Tuning an antibody Fv against a polymerase nucleotidyl transferase domain protein

A histidine on a helix near the target's N-terminus is the landmark of this site, with two tyrosines and a methionine from the starting antibody gathered around it. The target is a polymerase nucleotidyl transferase domain-containing protein from Betaproteobacteria.

Target sequence: MGTLDTLHSKRKEILDTAARHGARNVRVFGSVARGSDTDESDIDLLVEFEPDRSLYDLVGLQLDIESLLGRRADVVTEGSLSTYLRERVLAEAFPL

Starting Fv: VH: QVQLQQSGAELVKPGASVKLSCKASGYTSTNHMMYWVKQRPGQGLEWIGEIYLSSGYTNFNEKFKSKATLTVDKSSSTAYMQLSSLTSEDSAVYYCTRGIHFEYWGQGTLVTVSA VL: DIQMTQSPASLSVSVGETVTITCRASENVGLSVAWYQQKQGKSPQLLVYATSKLADGVPSRFSGSGSGTQYSLKINSLQSEDFGSYYCQHTYQFPLTFGGGTKLEIK

Folding the sequences together gives this model.
Amino acid sequence: MGTLDTLHSKRKEILDTAARHGARNVRVFGSVARGSDTDESDIDLLVEFEPDRSLYDLVGLQLDIESLLGRRADVVTEGSLSTYLRERVLAEAFPL
Amino acid sequence: QVQLQQSGAELVKPGASVKLSCKASGYTSTNHMMYWVKQRPGQGLEWIGEIYLSSGYTNFNEKFKSKATLTVDKSSSTAYMQLSSLTSEDSAVYYCTRGIHFEYWGQGTLVTVSA
Amino acid sequence: DIQMTQSPASLSVSVGETVTITCRASENVGLSVAWYQQKQGKSPQLLVYATSKLADGVPSRFSGSGSGTQYSLKINSLQSEDFGSYYCQHTYQFPLTFGGGTKLEIK
């Protein structure tokens, strides 16, 4: 079962977890979005936080996603990306 | 390169159902979503929903959730869309597309609902 | 749902002119905007994705720009093959929605 299939099977749980941390508009990027992922690949998620959320919420969301999926995850925001990475990430990201 | 071949035009009566097909050929290195798009004259393009060809996972625009059913036959790489309880509002060209940026489009299938 | 309001609805121009088509999103769509060209009787074709990235094979006379809620497609030095309809689309969140279209006609 591929990584994207795993994300689809847990879609509601992922979105509910994001909402608990004040995050919305969950998107997939990186090797999973490109279809070049392996079972050892990190799961890369792009999210948008409510105003006045902190790095505490980002780290908490990342840890909860890792617990839910049993795999390493990177959770980022548009603002946390360097200018040159932002364009690449946004070009390949798609909503979950 | 990916090619999408859609089934031929349909002329159907109100209240009937129709099943459209979209056969994918050519290769990507990945399992991608197949999307369906409706185009009525004067109303532009509407996203109907998506199906992941490897698993049959679906996600719909709420507007079409009771109208459209998406399925896949993985062995033939063919996706299907069934439209139910047809009305004149369903008369349109229906496209299948692939790629996260809708890079690949089928030729479209004209559905005409006429008494 | 995010609405994409596209303008103008139609435009009459001559070969060689420069055209700008705009698309306003009802909320921030974070550069997740694509543009499509559809010639009469044909399927749409991708021109631009991620606001400003040209799809493979698209001539450099096409360019996209924008941020937040305001996005544009620019066509420099129009060619005869550029006449047709143009659509913007966001891919920021579900449902994915398209603009109402711009019909580009020869003057």

All structures here are predicted, and the outcomes are computed from them rather than measured. Antibody residues are marked VH or VL and numbered sequentially along each chain.

Trial 1 makes the swap VH Ser55→Asp in CDR-H2, where the serine hydrogen-bonds to target Asp5. The modelled interface deteriorates. No reliable pose emerges, but replacing a hydroxyl with a carboxylate beside another carboxylate plausibly brings repulsion.

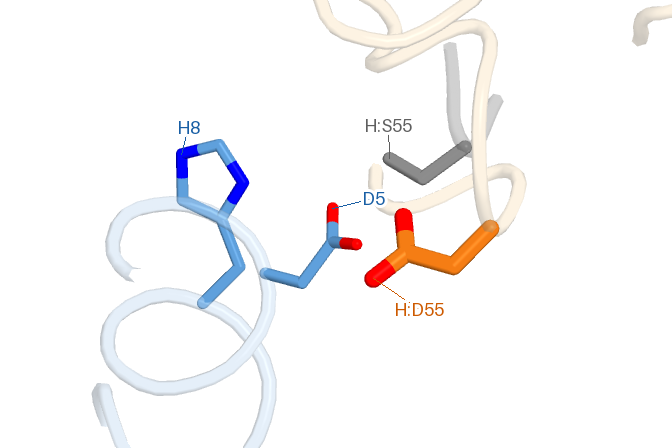
VH Ser55→Asp, with the old side chain in gray, the new one in orange, and target Asp5 and His8 in blue. Dashes in these pictures mark polar contacts in a single prediction; the text counts only contacts that most of the models share.

Trial 2 tries VH Ser55→Gly, removing the same partner of target Asp5. This is a poorer predicted binder than the start. Its placement is uncertain, though glycine has no hydroxyl to offer and may loosen the loop.

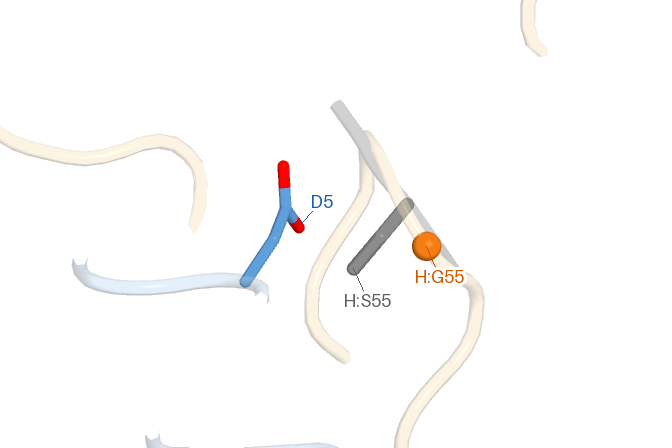
VH Ser55→Gly beside target Asp5.

Trial 3 is VH Ile100→Arg in CDR-H3, where the isoleucine rests against target Glu92 and Phe94. The modelled interface improves, making this the best design so far. Arginine keeps the Phe94 contact and gives up Glu92. Its long, flat-tipped side chain may suit an aromatic neighbour, but the contacts alone don't explain the gain.

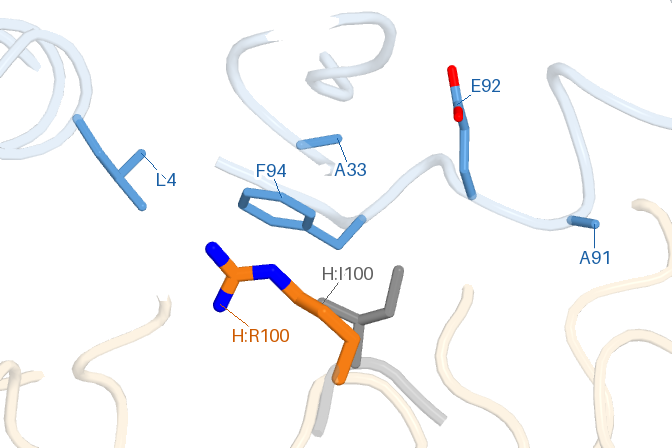
VH Ile100→Arg with target Ala33, Glu92 and Phe94.

Trial 4 adds VH Met33→Trp, VH Ser55→Asp and VL Leu96→Phe to that design. The methionine grazes target His8, the serine bonds to target Asp5, and the leucine has no consistent partner. Together they give a poorer predicted binder. The tryptophan meets His8 and the phenylalanine reaches target Pro95, but the aspartate sits near the like-charged Asp5. VH Tyr52 also loses Asp5, and VL Phe94 loses target Leu96. Repulsion or crowding could be responsible.

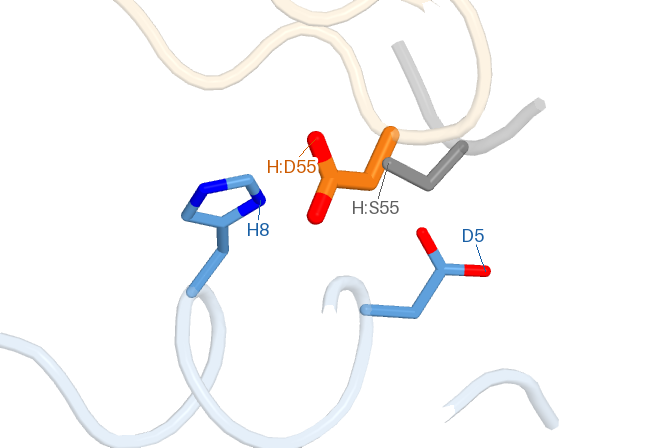
VH Ser55→Asp near target Asp5 and His8.

In trial 5, VH Tyr57→Phe alters a residue that lies against target His8 and Arg11 and hydrogen-bonds to the arginine. The modelled interface deteriorates. The ring now touches target His8 and Ser9, while VH Tyr52 and VL Phe94 lose the same contacts as in trial 4. Letting go of Arg11 is a likely cost.

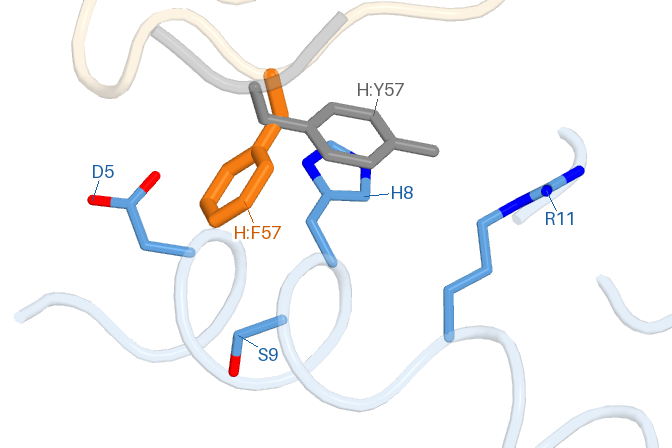
VH Tyr57→Phe with target His8, Ser9 and Arg11.

Trial 6 moves to CDR-L1 with VL Leu31→Trp, where the leucine just brushes target Leu90. The result is a far poorer predicted binder, with no dependable pose. A light contact need not mean spare room, and the indole may simply be too large.

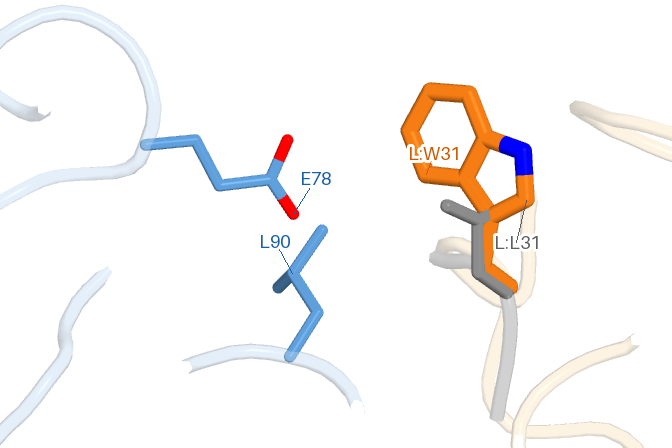
VL Leu31→Trp, overlaid on the earlier design's pose, near target Glu78 and Leu90.

Trial 7, VL Phe94→Leu, replaces a CDR-L3 ring that sits against target Pro95 and Leu96. The modelled interface deteriorates sharply. The new contacts are uncertain, but leucine probably cannot match the flat face that an aromatic ring offers proline.

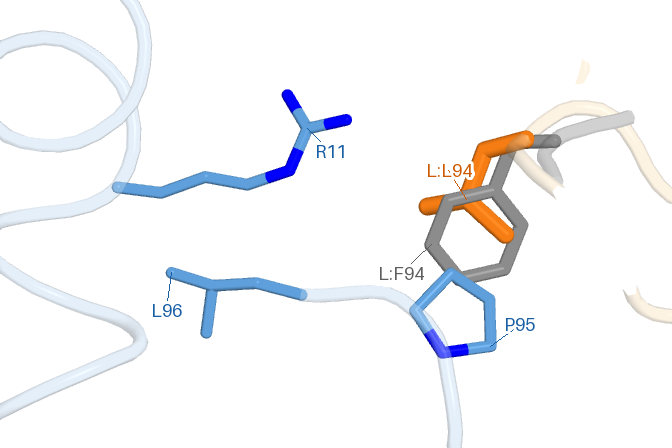
VL Phe94→Leu with target Pro95 and Leu96.

Trial 8 is VL Tyr92→Arg. This tyrosine hydrogen-bonds to target Asn25 and Glu48 and leans on target Asn25 and Arg27. The variant is a much poorer predicted binder and cannot be placed reliably. Although arginine might pair with Glu48, it presumably sacrifices the ring's fit and brings positive charge close to Arg27.

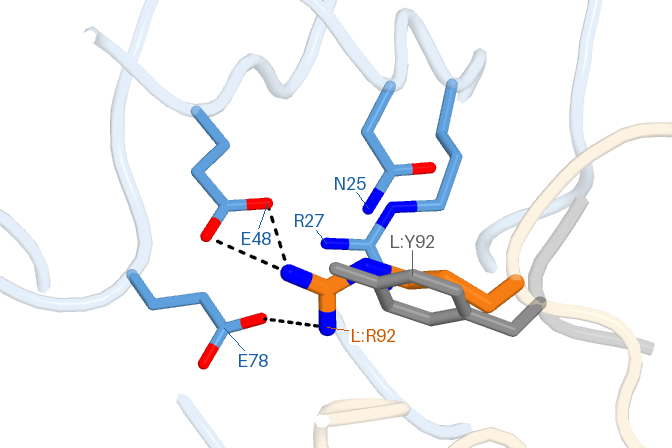
VL Tyr92→Arg among target Asn25, Arg27 and Glu48.

Trial 9 makes VL Ala50→Tyr in CDR-L2, where the alanine meets target Ala91. Here the modelled interface deteriorates greatly, leaving no trustworthy pose. Two alanines in contact suggest a close approach with little space for a ring.

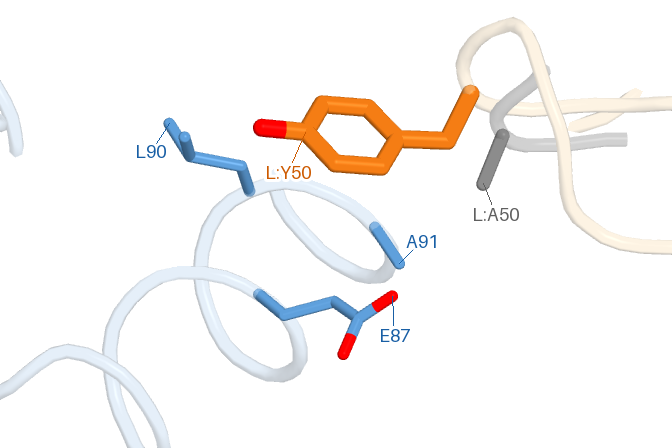
VL Ala50→Tyr near target Glu87, Leu90 and Ala91.

Trial 10 combines VH Met33→Ser, VH Tyr57→Leu and VH Arg100→Tyr. On the target, the methionine skims His8, the tyrosine holds His8 and Arg11, and the arginine contacts Phe94. A far poorer predicted binder results, its pose unresolved. Several supports may have gone at once, and no single swap can be blamed.

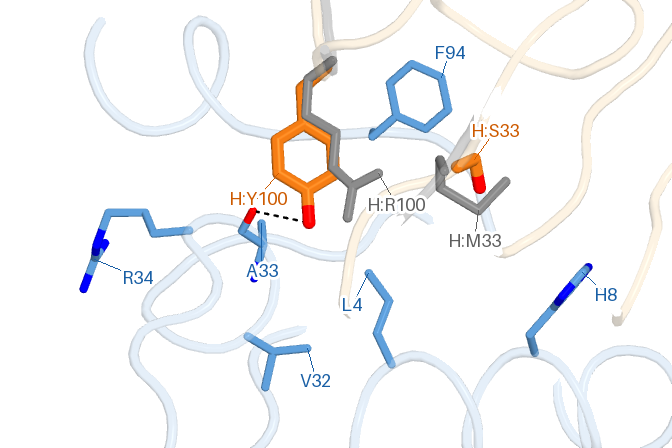
VH Arg100→Tyr and VH Met33→Ser with target His8, Ala33 and Phe94.

Trial 11 tries VL Tyr92→Pro at the position that engages target Asn25, Arg27 and Glu48. The modelled interface deteriorates severely. There is no firm pose to inspect, but proline, like arginine, lacks the aromatic ring and hydroxyl, and it may also distort the loop.

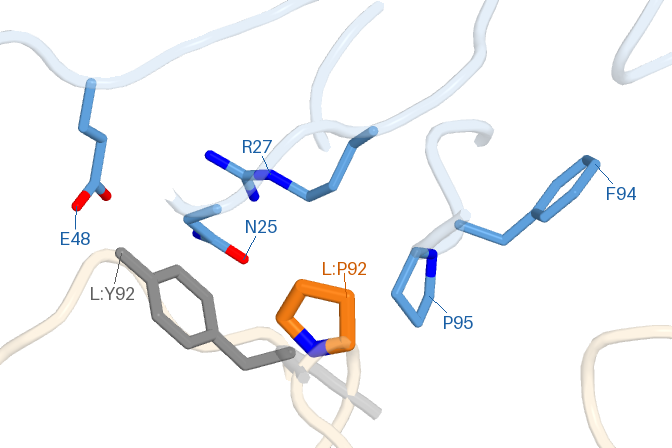
VL Tyr92→Pro, overlaid on the earlier design's pose, with target Asn25, Arg27 and Glu48.

Trial 12 brings together VH Ser55→Asp, VH Tyr57→Phe and VL Leu96→Phe. Beforehand, the serine bonds to target Asp5, the tyrosine engages target His8 and Arg11, and the leucine makes no lasting target contact. The modelled interface improves, and all three swaps join VH Arg100 in the best design so far.

VH Asp55 touches Asp5 despite their like charges, but now also hydrogen-bonds to His8. VH Phe57 lies against both His8 and Arg11, and VL Phe96 meets target Pro95. VH Tyr52 again loses Asp5, and VL Phe94 loses target Leu96. Each swap has appeared in a losing variant, so the benefit seems to depend on context. Perhaps the two CDR-H2 changes together let the aspartate reach His8, though no variant isolates this.

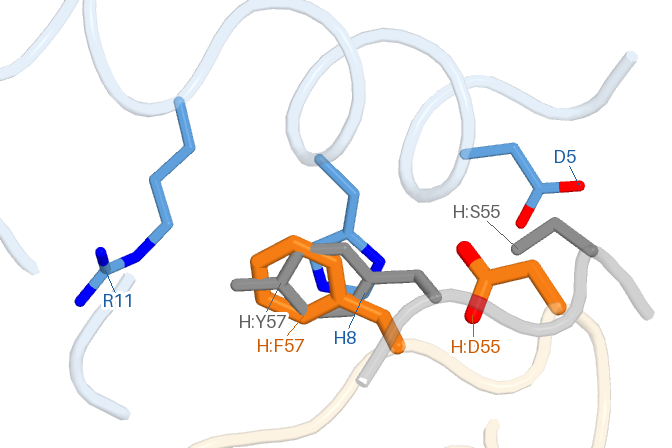
VH Tyr57→Phe and VH Ser55→Asp with target Asp5, His8 and Arg11.

Trial 13 is VH Met33→Gln in CDR-H1, where the methionine by now has no regular contact with the target. This is a better predicted binder and becomes the best design so far. Glutamine only grazes target Phe94, while VH Asn59 gains a hydrogen bond to target Arg11, so the benefit may be indirect.

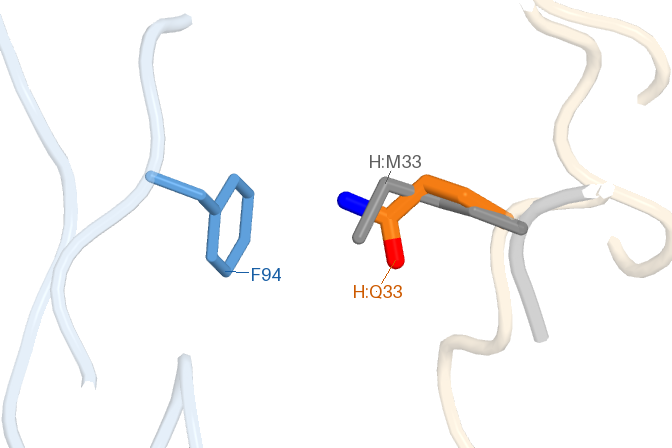
VH Met33→Gln beside target Phe94.

In trial 14, VH His101→Trp replaces a hydrogen-bond partner of the target Ala91 backbone. The modelled interface is essentially unchanged in quality, so histidine stays. Tryptophan keeps the bond and also rests on Ala91. VH His32 gains target Leu4 and VH Arg100 gains target Glu92, but VL Lys53 loses Ala91. The shared backbone bond may matter more than the extra bulk.

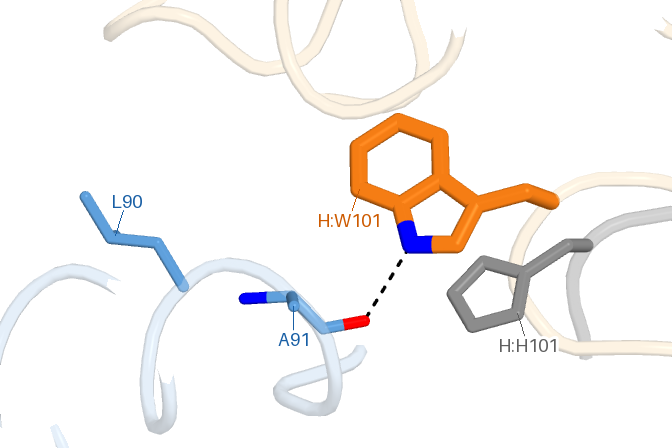
VH His101→Trp with target Leu90 and Ala91.

Trial 15 makes VH Tyr52→Phe, where the tyrosine lies against target Leu4 and His8. The variant is a poorer predicted binder. Phenylalanine keeps both contacts and adds target Phe94, while VH His101 settles against target Ala91 and VL Lys53 forms a salt bridge with target Glu87. These gains don't explain the decline, which hints at an unseen role for the hydroxyl.

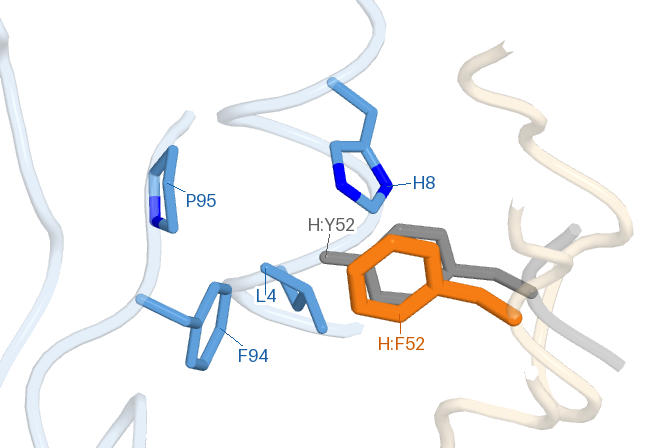
VH Tyr52→Phe with target Leu4, His8 and Phe94.

The overall best is the trial 13 design, carrying VH Met33→Gln, VH Ser55→Asp, VH Tyr57→Phe, VH Ile100→Arg and VL Leu96→Phe. It is a far better predicted binder than the start, with a confidently modelled interface.

Final Fv: VH: QVQLQQSGAELVKPGASVKLSCKASGYTSTNHQMYWVKQRPGQGLEWIGEIYLSDGFTNFNEKFKSKATLTVDKSSSTAYMQLSSLTSEDSAVYYCTRGRHFEYWGQGTLVTVSA VL: DIQMTQSPASLSVSVGETVTITCRASENVGLSVAWYQQKQGKSPQLLVYATSKLADGVPSRFSGSGSGTQYSLKINSLQSEDFGSYYCQHTYQFPFTFGGGTKLEIK

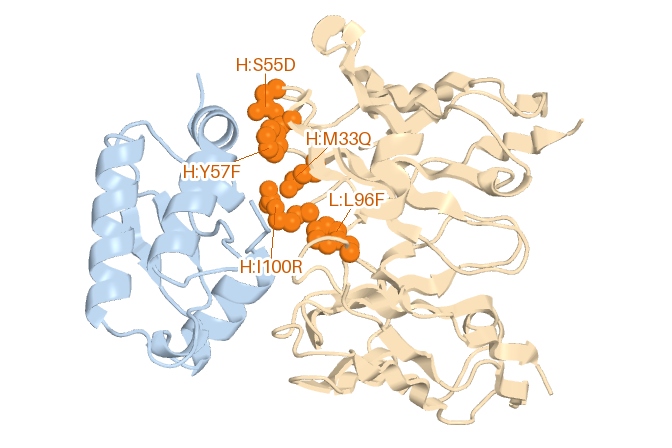
The whole final complex, with the target in pale blue, the Fv in pale orange and the changed side chains as orange spheres.

Along the target's Leu4, His8 and Arg11, the predictions favor aromatic rings supported by polar side chains: tyrosine at VH 52, phenylalanine at VH 57, and hydrogen bonds from VH Asp55 and VH Asn59. VH Asp55 and VH Phe57 are favored as a set with VL Phe96, and neither helps alone. Glutamine is preferred to methionine at VH 33. In CDR-H3, the models favor VH Arg100, which in the final design touches target Phe94 and bonds to the target Ala33 backbone, and a side chain at VH 101 that can bond to the target Ala91 backbone.

On the other side, the predictions favor aromatic rings at VL 94 and VL 96 around target Pro95, and tyrosine at VL 92 for target Asn25, Arg27 and Glu48. Against target Leu90 and Ala91, they favor the modest sizes of VL Leu31 and VL Ala50. The swaps to avoid are those that put large rings at these two positions, take the rings from VL Tyr92 or VL Phe94, or strip the hydroxyl from VH Tyr52.